# Side-chain replacements in an antibody Fv against a STAS/SEC14 domain protein

The target is a STAS/SEC14 domain-containing protein from Chloroflexota.

Target sequence: MKSRWVTHHGVPIFIADFSHRGSNVDEIAAECQAIRQELSGRPAHSVRSVSYVEGTLANEDIIHELLELVKVTNQYIEKRAVVGVSGYRRYLLYAFSKVVGELKFNVFDTLEEALDWLASPKGA

Starting Fv, with heavy and light chains each numbered sequentially: VH: QLQLQESGPGLVKPSETLTLTCTVSGGSIDEVFAFWVWIRQPPGKGLEWIGHIFDNGYTYYNPSLKSRVTVSVDTSKNQFSLKLNSVAATDTALYYCARRLFERDRSGIDIWGQGTLVTVSS VL: QSALTQPASVSGSPGQSITISCTGTSSDIGAYNYVSWYQQHPGKAPELMIYKVSKRPSGVSDRFSGSKSGNTASLTISGLQAEDEADYYCSSTDSDDRVVFGGGTKLTVL

Backbone model:
């Protein structure tokens, strides 16, 4: 499992690490399963998370796996950052929001920028 | 079921703007995981992708045409449109609107309009 | 926009199998499974025959099959019939979500 907890400026942040998987949908599915287990049972809207997708292709099968993860885990997320989604693929985040009703997120160029934003005070 | 119908002029003068509209019926242009597509086919030639649009206004264009093309969506009318500026004889073609899906179990350009012939001539 | 490379024409006799090739690059066919194939009869709109390399839409005969290897996709039509005479186009996407068509292949049934 590449996904991990870090403490950034005193704030616990979950890194959902889907990076550098190319088109390997089986590795994405395994990571999704591990993330489901990690987040299951946490308080509603208690997790600050970054989805790190750099180096992973947005093919139909990978999109499906990520959507299924969001459908079950979005309830636990307070703040969501996304890193590594190209401008051409940002529409997927809006499509996901339609499926789950509401998906709040901010997109960043680097993991460090995302972590800084996620560690900032509530309401930022 | 979902149907697409192109509408617009059959004849356009050189240097003018071609405008086509595609009306979506039997379904919603708001459909999740769908792009709304314009494709053309010059007489006796192959298919050329012009561009497509997601219902939130995100647009994608053929690089060879992007300086002249605009695709737009009007969700309240269940329509999407093509504008092609500064047309020339080489823009004479059969123009199709279509739906492109990108879901795991539903993908490809699965529904096509019947096509409308546009001739660029003086 | 790069075009995918198809033979201009292929021919076969009724009952035979034929294969139409579609060659792209490592940035489209080689990277993604968005390969689709379209059949177009004269005067008609194209019809989706194969999507996601090898999947058939409902209502498409199992005589049509698709595959890919490396940067080349293939459409195979078995048990060739007169109504299979048409133009065939392959399509893929690239990393910028652009659609690319092949130049088309005219299938003649002799």

Every structure here, and every gain, loss or tie in binding, is computed rather than measured.

## Heavy aspartate 30 to serine

Under this replacement, predicted affinity for the target goes down. In the starting design, our first baseline, heavy Asp30 makes a backbone hydrogen bond to target Lys98. Serine keeps the backbone but drops the negative charge, which may matter beside a lysine. The variant has no reliable pose to confirm this.

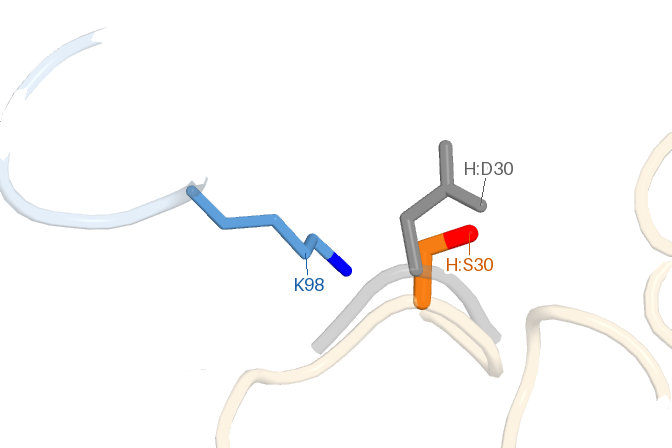
Heavy aspartate 30 to serine beside target Lys98, with the old side chain gray, the new one orange and the target blue. These views use one predicted model apiece and draw its polar contacts as dashes; the text counts only contacts that most of the models share.

## Heavy tyrosine 60 to leucine

With leucine here, modelled binding is worse than the baseline's. Heavy Tyr60 hydrogen-bonds to the backbone of target Tyr88 and rests against target Tyr88 and Tyr91. Leucine's contacts are uncertain, but it has neither hydroxyl nor ring, so it probably fills both roles poorly.

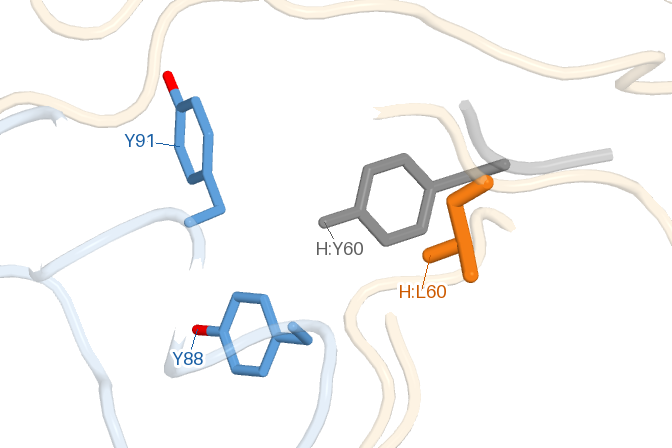
Heavy tyrosine 60 to leucine, with target Tyr88 and Tyr91.

## Heavy serine 107 to proline

The computed call on proline is unfavorable. Heavy Ser107 lies against target Glu60 and hydrogen-bonds to it. Proline cannot donate a hydrogen bond and restricts the backbone. Either could explain the loss, though the variant cannot be placed with confidence.

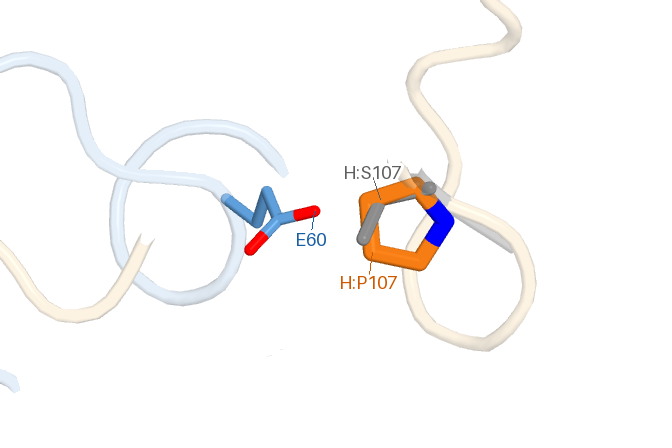
Heavy serine 107 to proline, overlaid on the baseline pose near target Glu60.

## Heavy valine 32 to isoleucine

Under this replacement, expected affinity falls. Heavy Val32 nestles against target Lys98 and Val99. Isoleucine is just one carbon larger, so space may be tight, but no dependable structure shows a clash.

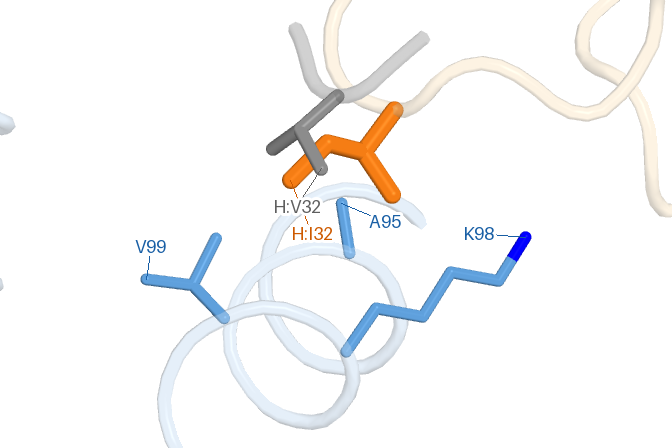
Heavy valine 32 to isoleucine, with target Ala95, Lys98 and Val99.

## Heavy aspartate 55 to tryptophan

With tryptophan in this CDR-H2 position, predicted binding is better. Heavy Asp55 forms a salt bridge with target Lys98, whereas the new ring packs against that lysine. Heavy Asp30 trades its backbone hydrogen bond for a salt bridge to the same lysine, and heavy Phe33 loses contact with target Phe96.

Lysine has a nonpolar stem and a charged tip, and the variant plausibly gains by satisfying both. It becomes the baseline.

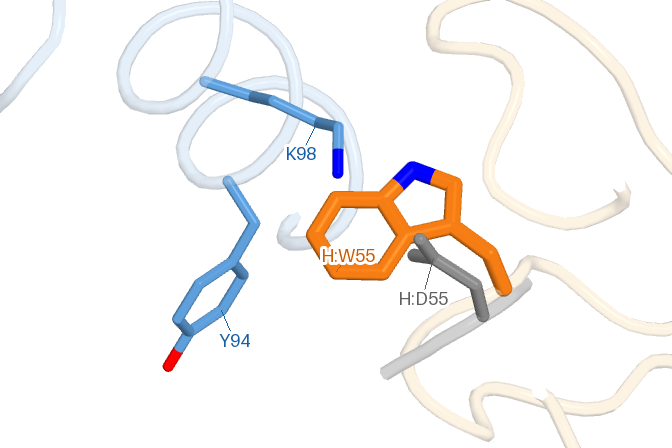
Heavy aspartate 55 to tryptophan, with target Tyr94 and Lys98.

## Heavy phenylalanine 102 to tyrosine

For tyrosine here, the computed verdict is strongly unfavorable. Heavy Phe102, in CDR-H3, sits against target Ile63 and Tyr91. The variant yields no trustworthy pose, but burying a hydroxyl without a partner is costly, and that may be the problem in this nonpolar setting.

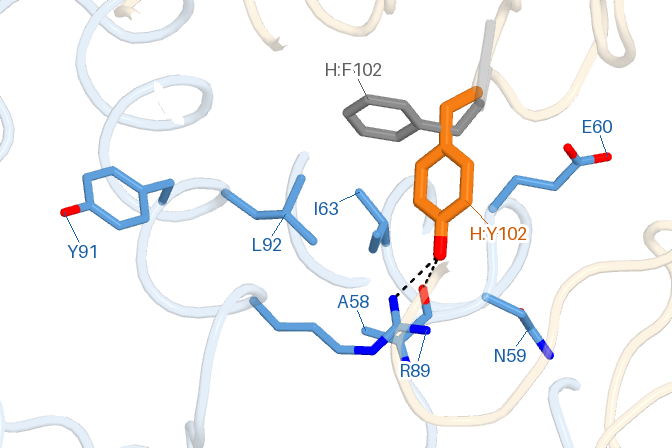
Heavy phenylalanine 102 to tyrosine, among target residues including Glu60, Ile63, Tyr91 and Leu92.

## Light aspartate 96 to tryptophan

Under this replacement, predicted affinity drops sharply. Light Asp96, in CDR-L3, leans on target Tyr88. Tryptophan may simply be too large for that space, although its placement is unresolved.

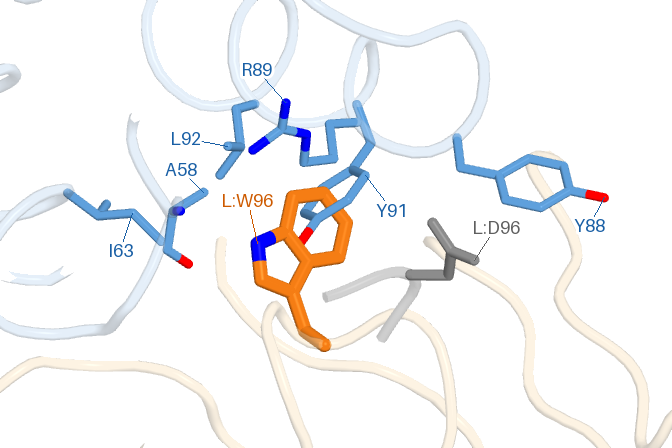
Light aspartate 96 to tryptophan, overlaid on the baseline pose near target Tyr88, Arg89, Tyr91 and Leu92.

## Light alanine 31 to valine

With valine in this CDR-L1 position, modelled binding improves. Old and new side chains alike only graze target Ser23. Elsewhere, heavy Phe102 gains packing against target Glu60, while light Asp97 loses its packing against target Tyr91. These contacts do not clearly explain the gain, which may be indirect. Light Val31 joins heavy Trp55 in the baseline.

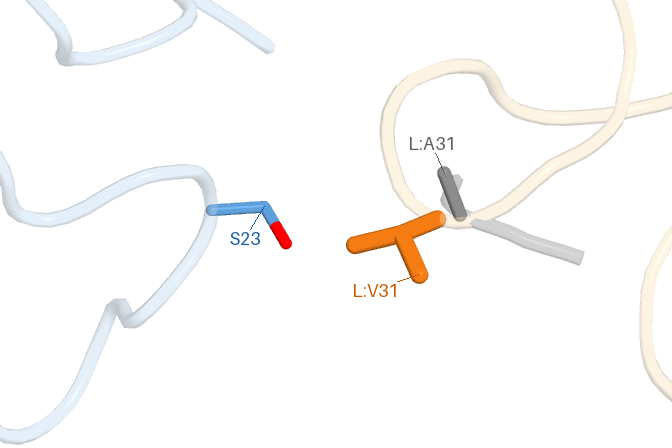
Light alanine 31 to valine, with target Ser23.

## Heavy tryptophan 55 to aspartate

The computed call on restoring aspartate is unfavorable. Its salt bridge to target Lys98 returns in place of the ring's packing, and heavy Asp30 regains its backbone hydrogen bond to that lysine. The comparison now agrees in both directions, suggesting that packing is worth more than charge at this position. Heavy Trp55 stays.

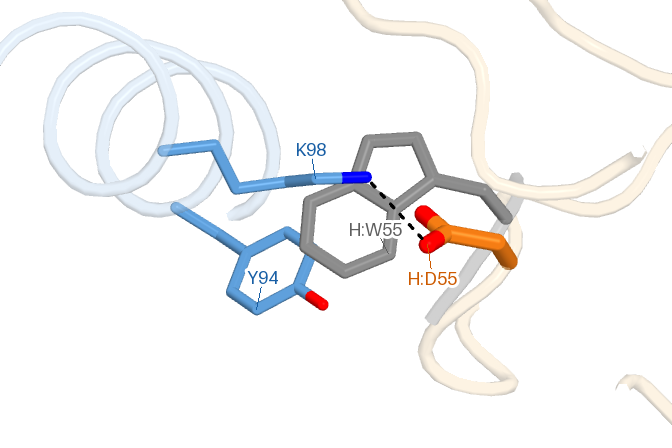
Heavy tryptophan 55 to aspartate, with target Tyr94 and Lys98.

## Light threonine 93 to arginine

Under this replacement, expected affinity holds about steady. Light Thr93, in CDR-L3, has no consistent target contact, while arginine forms a salt bridge with target Glu60. Light Tyr34 also gains a hydrogen bond to target Asn59, but heavy Ser107 stops packing against target Glu60. That loss, and the cost of stripping water from charged groups, may cancel the gains. The baseline keeps threonine.

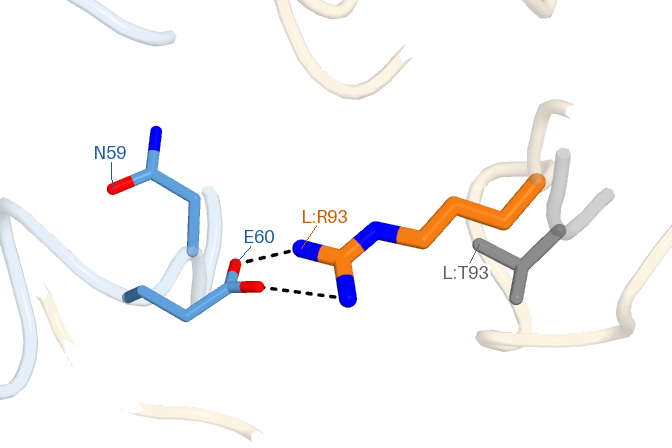
Light threonine 93 to arginine, with target Asn59 and Glu60.

## Light lysine 52 to tyrosine

With tyrosine in this CDR-L2 position, predicted binding is far worse. Light Lys52 forms a salt bridge with target Asp61. Tyrosine instead hydrogen-bonds to that aspartate and lies against it and target Glu60. Light Val31 also gains contact with target Leu57, and light Tyr34 a hydrogen bond to the backbone of target Glu60. Apparently these additions cannot make up for losing a positive charge beside an acidic patch.

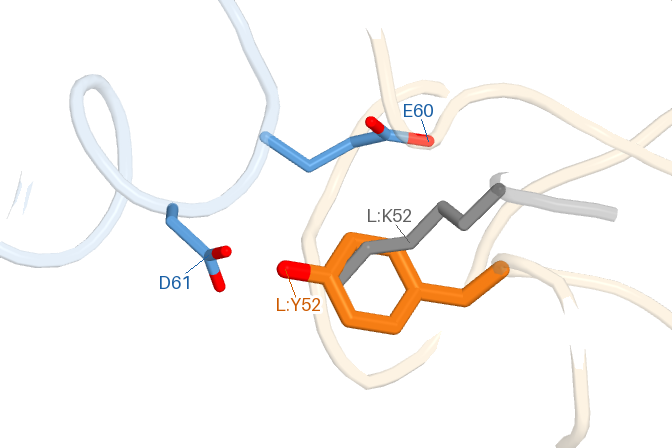
Light lysine 52 to tyrosine, with target Glu60 and Asp61.

## Heavy glutamate 103 to isoleucine

For isoleucine here, the computed verdict is strongly unfavorable. Heavy Glu103 only brushes target Glu60, and the variant has no convincing pose, so contacts do not explain the result. The glutamate may help support the shape of CDR-H3.

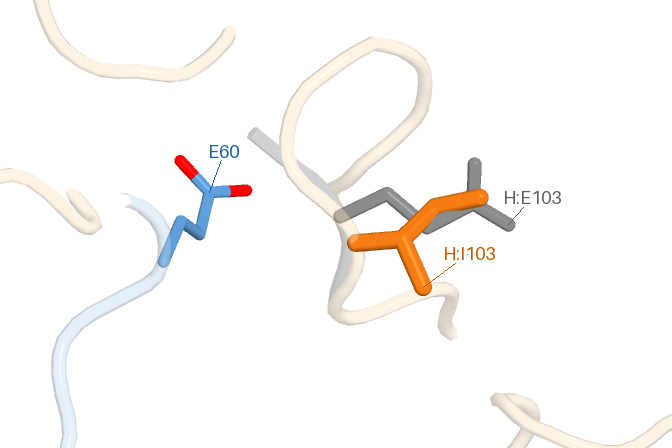
Heavy glutamate 103 to isoleucine, with target Glu60.

## Heavy asparagine 56 to glycine

Under this replacement, predicted affinity rises greatly. Heavy Asn56 scarcely reaches target Tyr94, and glycine makes equally faint contact with target Tyr91. The larger changes lie elsewhere: heavy Phe35 now packs against target Tyr88, and heavy Phe54 against target Tyr88 and Leu92, while heavy Val32 loses target Val99.

Glycine allows backbone angles that strain other residues, which may let CDR-H2 and nearby rings settle more closely on the target. Heavy Gly56 enters the baseline.

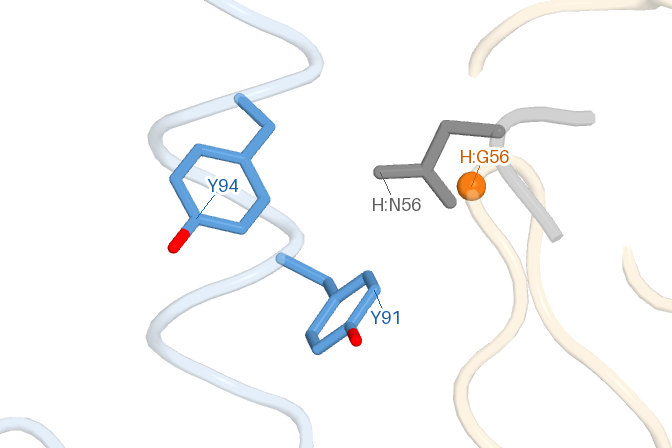
Heavy asparagine 56 to glycine, with target Tyr91 and Tyr94.

## Heavy valine 32 to arginine

With arginine here, modelled binding is far worse. In the baseline, heavy Val32 fits against target Ala95 and Lys98. Arginine's placement is uncertain, but it would bring bulk and a like charge near that lysine. Together with the isoleucine result, this suggests that the CDR-H1 site prefers a compact side chain.

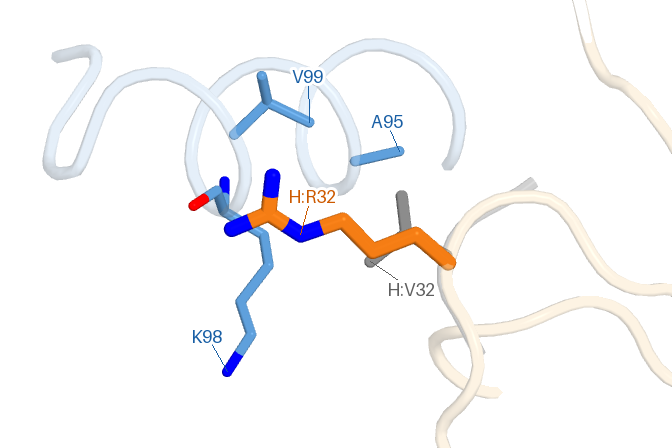
Heavy valine 32 to arginine, overlaid on the baseline pose near target Ala95, Lys98 and Val99.

## The resulting design and what the target wants

The best design overall carries heavy aspartate 55 to tryptophan, heavy asparagine 56 to glycine and light alanine 31 to valine. It is predicted to bind far better than the start, and its interface is modelled with confidence.

Final Fv: VH: QLQLQESGPGLVKPSETLTLTCTVSGGSIDEVFAFWVWIRQPPGKGLEWIGHIFWGGYTYYNPSLKSRVTVSVDTSKNQFSLKLNSVAATDTALYYCARRLFERDRSGIDIWGQGTLVTVSS VL: QSALTQPASVSGSPGQSITISCTGTSSDIGVYNYVSWYQQHPGKAPELMIYKVSKRPSGVSDRFSGSKSGNTASLTISGLQAEDEADYYCSSTDSDDRVVFGGGTKLTVL

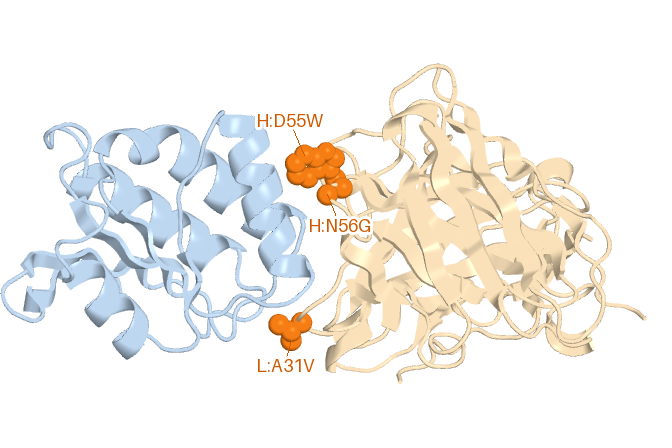
The whole final complex, with the target pale blue, the binder pale orange and the side chains that differ from the start as orange spheres.

The predictions favor aromatic side chains against the target's helical stretch from Tyr88 to Lys98. Heavy Phe33, Phe35, Phe54, Trp55, Tyr58, Tyr60 and Phe102 supply them, alongside compact heavy Val32 and flexible heavy Gly56.

Around target Glu60, Asp61 and His64, they favor polar partners: a positive charge at light Lys52 and hydrogen bonds from heavy Ser107, heavy Arg104 and light Tyr34. Nearby, light Tyr32 covers target Leu57, and valine is preferred to alanine at light 31.

They argue against enlarging heavy Val32 or light Asp96, adding a hydroxyl to heavy Phe102, and putting leucine at heavy 60 or proline at heavy 107. They also caution against giving up the charged residues at heavy 30, heavy 103 and light 52, even when, as at light 52, the replacement makes more contacts.